# Designing a minibinder against the transcription antitermination protein NusB

The target is the transcription antitermination protein NusB from an Eisenbacteria bacterium.

Target sequence: MSFPTVSGRYGRLGVQGGRRKAREILFRVLYEVEVSGDDLRDALDFALGRYHLTEDARDHAVDLAAYLEQHQAEIDRGLGPRLAHWELGRLSMIVRAILRLAWAELAATPEVPVEVILDEAIRLAQRYAEPGAPGFVNGVLDPIAAELRPGEGRARRDGREESES

Starting binder, 85 residues: MTDEDREKFLEHLERLYELFEKLEQTTDDEEADRILDEADETFDILDALMGDDDENTEFHRMLFQAWVALRRYRRIRRRRRRRRR

Here is the predicted structure of the unmutated complex.
Amino acid sequence: MSFPTVSGRYGRLGVQGGRRKAREILFRVLYEVEVSGDDLRDALDFALGRYHLTEDARDHAVDLAAYLEQHQAEIDRGLGPRLAHWELGRLSMIVRAILRLAWAELAATPEVPVEVILDEAIRLAQRYAEPGAPGFVNGVLDPIAAELRPGEGRARRDGREESES
Amino acid sequence: MTDEDREKFLEHLERLYELFEKLEQTTDDEEADRILDEADETFDILDALMGDDDENTEFHRMLFQAWVALRRYRRIRRRRRRRRR
């Protein structure tokens, strides 16, 4: 006797998963492969095959994974100094996966606004990481965004009139 | 999540851990694969029940812990098969 097919929640709503779900799937896969040493693309292909994602969302995850594979050393060098005080085993691995995902998105998807990328990373930290991690993730990504996207990282905070000091 | 969704989540989570216990007792590769496939399907139900819910962080953490366990069991089985070859 087999279980019924995947939940009717997605089928009942008729909704395909968007980029937010794709980020969550890729985050889980990044954590898995860091623990396992498995091939990132193989793990991602398996995970993606279990979801109804839009073509855009699926392509987003695949493109980010390709970037991560090609730029692993660069990302590790950029994140290493920022994580030196916080290297704590399992906890570090969740935060590292979130930060690696956000770095790839900042570098590889210029059409996605900086504030969206940061907000999504903070949301993952709120869901999966310890208290305090969302603030840490924000503090690490803010200067990284300024480096990777000069002139964009501050646009959201300045999208209204600036107060004078 | 509704109370009904919470109850269903906990039922399927219990089922998933029962499958892990069966897997611990299983030595046959084909039976282990069938158990792991059922575990994947059970996880998919759990994930679907959570959807895009941002509120129930406790349940999100349970889901993630279950996923980590499931992937660890698959990894262990793959390594055992590689050694026999």

Every structure, contact and binding effect described here was inferred by computation; none was observed in an experiment.

1. The first variant carried D52K+H60E, and it was predicted to be strongly damaging, ranking far below the starting design. D52 sat in the binder's loop between helices 2 and 3, where its backbone hydrogen-bonded to target R127. H60, early in helix 3, packed against that same arginine. With both replacements in place, the model no longer settled on a reliable placement, so the new contacts can't be read. One plausible reason is charge: K52 brought a positive side chain towards a positive part of the target. The two replacements were never separated, and the starting design remained the working design.

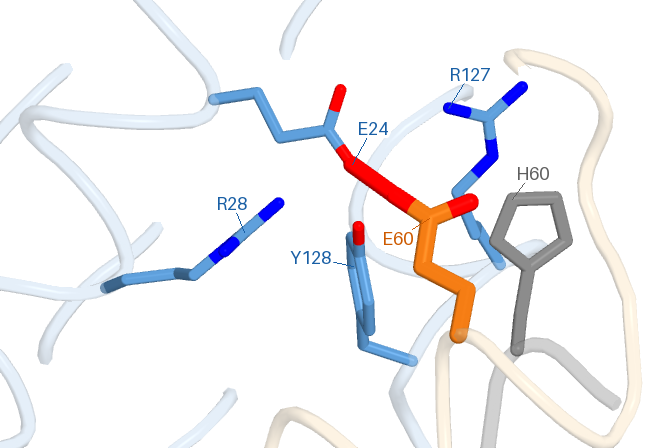
Close-up of H60E on the binder, with target residues E24, R28, R127 and Y128; the old side chain is gray, the new one orange and the target blue. Only one of the repeated predictions is pictured each time, with dashes for its possible hydrogen bonds; a bond that most other predictions lack is treated as absent in the text.

2. Next came E41Q+F64K, again made on the starting design. This variant also ranked far worse in the predictions. E41, in helix 2, had only a marginal contact with target R50. F64, in helix 3, was much more involved, packing against F27, R28, Y31, I94 and Y128 of the target. Once more the variant had no dependable modelled placement. The likely problem was K64, which put a charged side chain where a greasy aromatic ring had sat among largely nonpolar and aromatic neighbours. The working design was unchanged.

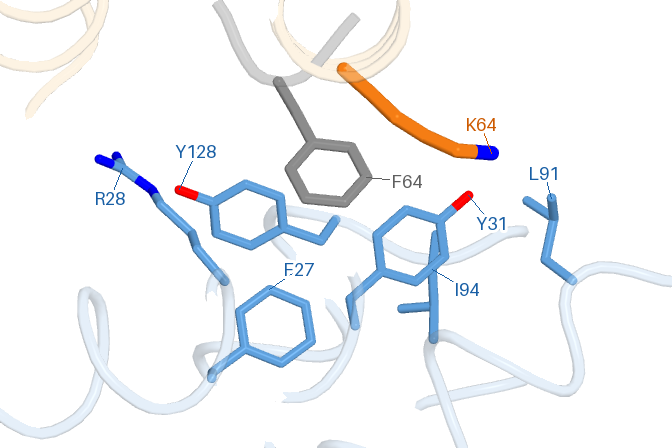
Close-up of F64K on the binder, with target residues F27, R28, Y31, L91, I94 and Y128.

3. The third variant combined D47E+L63G, and it was predicted to be advantageous, so it became the working design. In helix 2, E47 kept everything D47 had done: salt bridges with target K21 and R28, and a hydrogen bond and packing with Y51. That fits simple chemistry, since glutamate carries the same charge on a slightly longer side chain. In helix 3, L63 had only brushed target R28, and G63 made no steady contact. Nearby, binder R61 gained packing on Y128, W67 gained packing on V29, and R71 gained a hydrogen bond to the backbone of A43. Which replacement helped remains open.

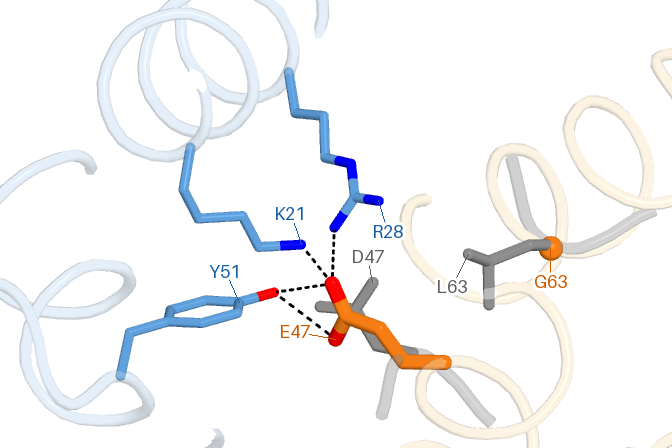
Close-up of D47E and L63G on the binder, with target residues K21, R28 and Y51.

4. On that new working design, E11D+E47M was tried, and it ranked far lower. Position 11, in helix 1, touched nothing on the target before or after. At position 47, the glutamate's salt bridges with K21 and R28 and its hydrogen bond to Y51 all disappeared, leaving M47 packed on R28 alone. Methionine has no charge to offer a lysine or an arginine, which may explain much of the predicted loss. Binder D52 picked up a salt bridge with K21, but packing by D54, F64 and W67 was reduced. The variant was dropped.

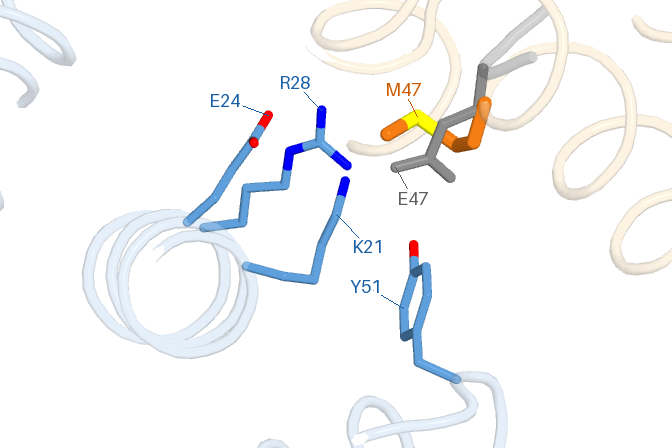
Close-up of E47M on the binder, with target residues K21, E24, R28 and Y51.

5. A48E+W67F+R71N followed, and this variant ranked worse than the working design, though not drastically so. A48, in helix 2, had no steady contact, and neither did E48. In helix 3, W67 had packed on target R28, V29 and E32, while F67 kept only R28. R71 had held a salt bridge with E32, a hydrogen bond to the backbone of A43, and packing on F46 and A47; N71 kept only E32. The smaller side chains probably reached less of the target. The whole binder also shifted, so no single replacement can be blamed. The working design stood.

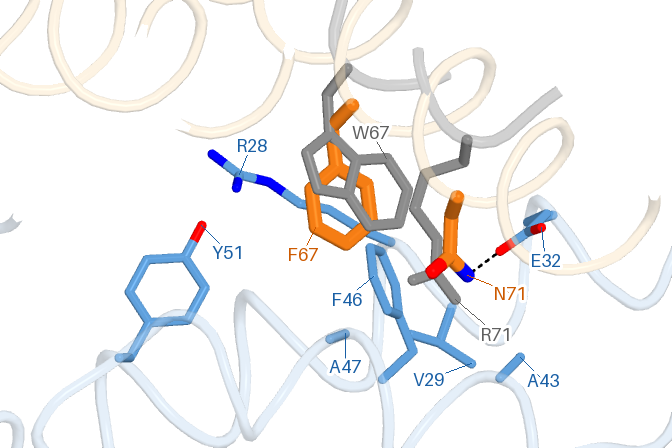
Close-up of R71N and W67F on the binder, with target residues R28, V29, E32, A43, F46, A47 and Y51.

6. The variant with D44E+D53N was predicted to be damaging, by a plain margin. D44, in helix 2, had formed a salt bridge with target R50 and packed on G11. E44 kept the negative charge but had only marginal contact with Y10 and R50. Perhaps the longer side chain simply fitted this spot less well. In the loop, residue 53 had a faint contact with R127 both before and after, so it offers little explanation. Neither replacement was carried forward.

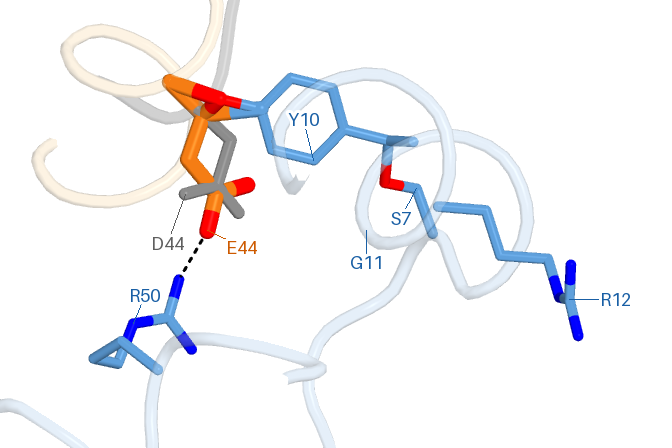
Close-up of D44E on the binder, with target residues S7, Y10, G11, R12 and R50.

7. D37R+R71N+R74Q came next, and the variant ranked better, becoming the new working design. R37, in helix 2, made no steady contact, just like D37. In helix 3, N71 lost the salt bridge with target E32 and had only light contacts there, while Q74 still packed on F46 as R74 had. The binder shifted as well: D40 and D44 now formed salt bridges with target R9 rather than engaging R50. The contacts don't account for the gain, especially since R71N had also appeared in the lower-ranked fifth variant. Its effect seems to depend on its companions.

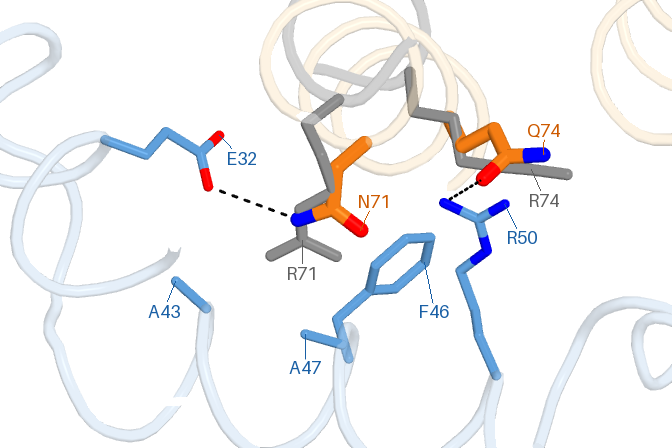
Close-up of R71N and R74Q on the binder, with target residues E32, A43, F46, A47 and R50.

8. With D44S+T57P+R72I, the prediction was essentially neutral: the variant was tolerated, and the working design stayed put. S44 lost the salt bridge with target R9. At the start of helix 3, T57 had hydrogen-bonded to the backbone of Q126, whereas P57 had only slight contacts. Further along that helix, R72 had paired with D38 and packed on S36; I72 gave up the charge pair but packed on both E32 and S36. E47 also regained its hydrogen bond to Y51. Gains and losses may have roughly cancelled.

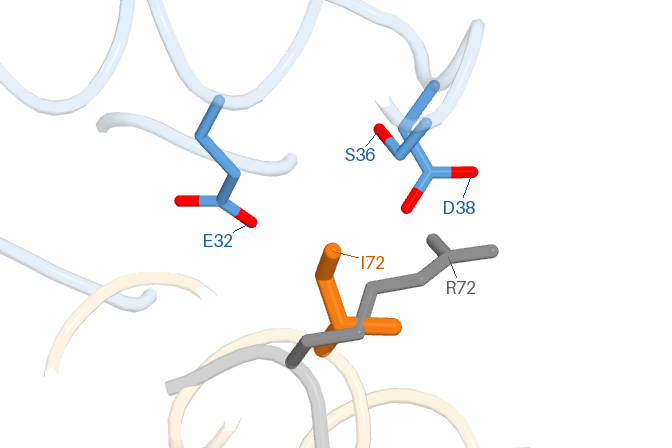
Close-up of R72I on the binder, with target residues E32, S36 and D38.

9. F43Y+R61K+R72L was predicted to be advantageous, and this variant became the working design. In helix 2, F43 had packed on target R9; Y43 packed on R50 and hydrogen-bonded to R28. Tyrosine's hydroxyl makes such a bond possible, which phenylalanine cannot match. In helix 3, K61 packed on Y128 and hydrogen-bonded to the backbone of A129, and L72 exchanged a salt bridge with D38 for packing on E32. Binder D44 returned to its salt bridge with R50, though E47 lost its pairing with R28. The three replacements share the credit.

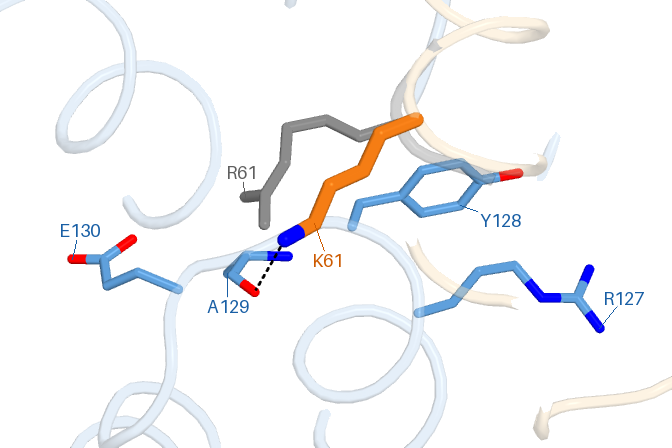
Close-up of R61K on the binder, with target residues R127, Y128, A129 and E130.

10. D44S+W67F then ranked far worse. S44 kept a hydrogen bond to target R50 but not the salt bridge. W67, in helix 3, had packed on R28 and A47 and hydrogen-bonded to Y51; F67 packed on R28 only. Phenylalanine has no polar group with which to replace that hydrogen bond, a likely part of the predicted cost. E47 did regain its salt bridge with R28, evidently without compensating. The working design was kept.

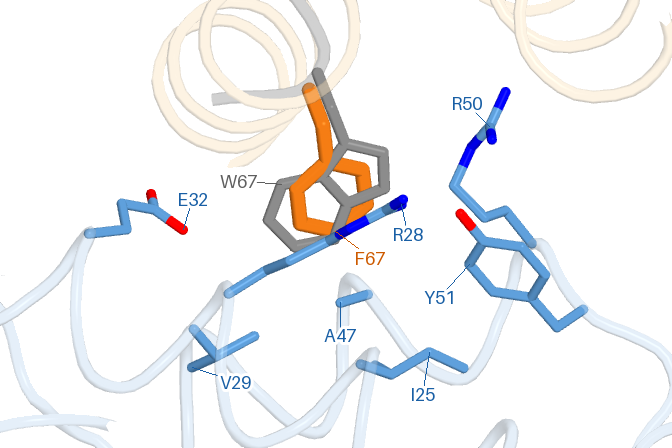
Close-up of W67F on the binder, with target residues I25, R28, V29, E32, A47, R50 and Y51.

11. D5E+F20Y+W67F also fell far below the working design in predicted rank. Positions 5 and 20 lie in helix 1, and neither touched the target before or after. At position 67, the hydrogen bond to Y51 and the packing on A47 were lost again, although F67 packed on R50 as well as R28. L72 lost its packing on E32. The missing hydrogen bond is again the plainest suspect, but F20Y could have mattered inside the binder. The variant was set aside.

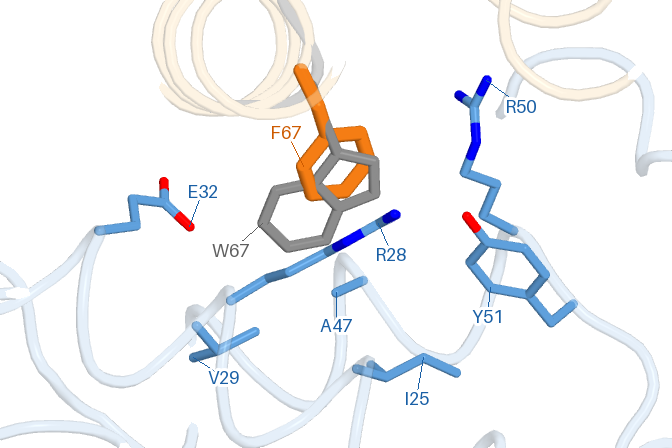
Close-up of W67F on the binder from the D5E+F20Y+W67F variant, with target residues I25, R28, V29, E32, A47, R50 and Y51.

12. F20Y+T57P was predicted to be severely damaging, and it left the working design in place. F20 had no steady target contact, while T57 packed on target R127. The model gave no trustworthy placement for the variant, so the contacts cannot explain the result. T57P had been tolerated in the eighth variant, which argues against a simple verdict on proline here.

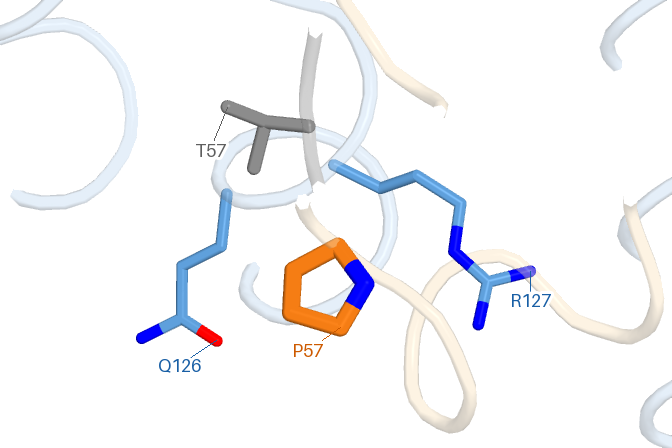
Close-up of T57P on the binder, with target residues Q126 and R127 and the variant laid onto the earlier design's pose.

13. V68K+N71Y+R75Y, all in helix 3, ranked far lower too. K68 still packed on target Y31 but lost E32. Y71 actually spread its packing from F46 to E32, A43 and F46. R75 had formed salt bridges with E32 and D38 and packed on A43 and F46; Y75 only packed on D38. Tyrosine cannot supply the positive charge those acids had been paired with, a probable contributor to the loss. The working design did not change.

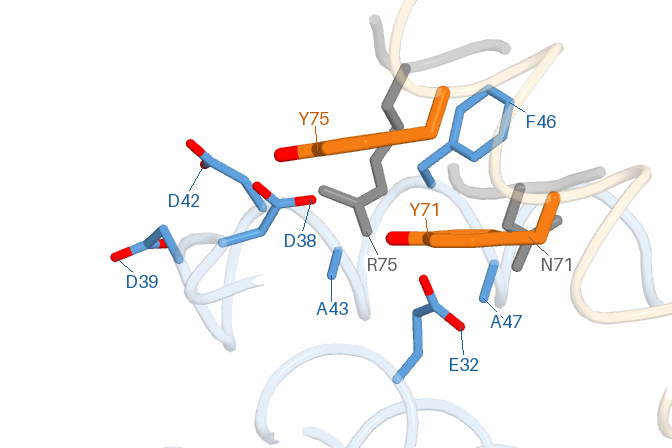
Close-up of R75Y and N71Y on the binder, with target residues E32, D38, D39, D42, A43, F46 and A47.

14. D40S+T57P+W67F was another variant predicted to be far worse. In helix 2, S40 replaced a salt bridge with target R50 by a hydrogen bond. P57 had only faint contacts with Q126 and R127. F67 packed on R28 and Y51, but the tryptophan's hydrogen bond to Y51 was gone. Losing polar and charged contacts together may explain the drop, without showing which loss mattered most. Nothing was carried forward.

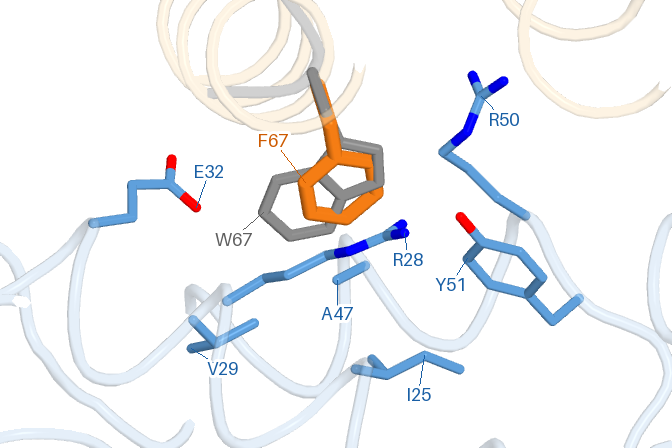
Close-up of W67F on the binder from the D40S+T57P+W67F variant, with target residues I25, R28, V29, E32, A47, R50 and Y51.

15. F9H+W67F ranked far worse as well, so the working design held. Position 9, in helix 1, had no steady target contact with either side chain. F67 kept packing on target R28 and Y51 but lost the hydrogen bond to Y51 and the contact with A47, and L72 lost E32. The lost hydrogen bond again offers a reasonable explanation, though F9H was not tested separately.

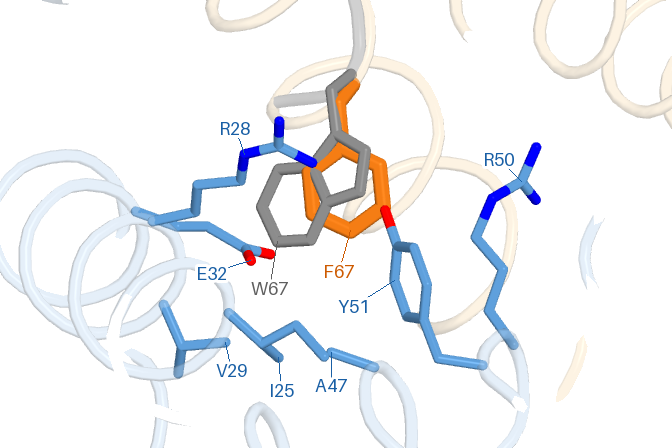
Close-up of W67F on the binder from the F9H+W67F variant, with target residues I25, R28, V29, E32, A47, R50 and Y51.

The overall best was therefore the ninth variant, which combines D37R, F43Y, D47E, R61K, L63G, R71N, R72L and R74Q. It is predicted to rank far better than the starting design.

Final binder: MTDEDREKFLEHLERLYELFEKLEQTTDDEEADRILREADETYDILEALMGDDDENTEFHKMGFQAWVALNLYQRIRRRRRRRRR

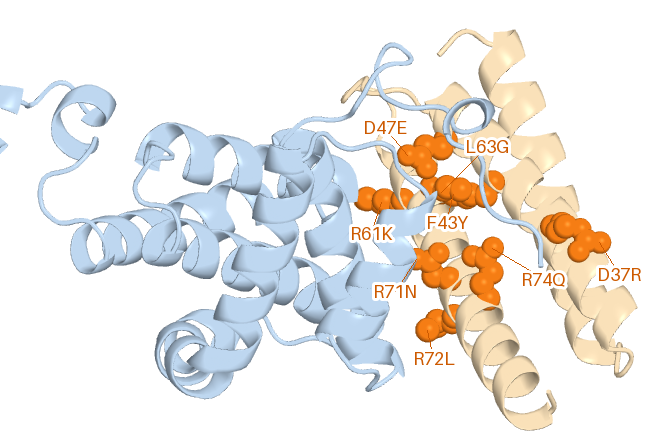
The whole final complex, with the target in pale blue, the binder in pale orange and the side chains that differ from the start as orange spheres.

What does this target want from a binder? The predictions favor acids on helix 2 facing the target's basic residues: glutamate at 47 for K21, and aspartates at 40 and 44 for R50. Methionine at 47 looks best avoided. At 44, glutamate ranked lower and serine gave mixed results, always alongside other replacements. Tyrosine suits 43, where it can both pack and hydrogen-bond.

On helix 3, the predictions favor a large aromatic at 64 and, most consistently, tryptophan at 67. Every variant with phenylalanine at 67 ranked lower, though always with companions. Lysine looks risky at 64 and 68, while it appears to suit 61, beside Y128 and A129. Arginine at 75 answers the acids E32 and D38. At 72, a greasy side chain was acceptable. Asparagine at 71 and proline at 57 depended on their company, so those lessons stay provisional.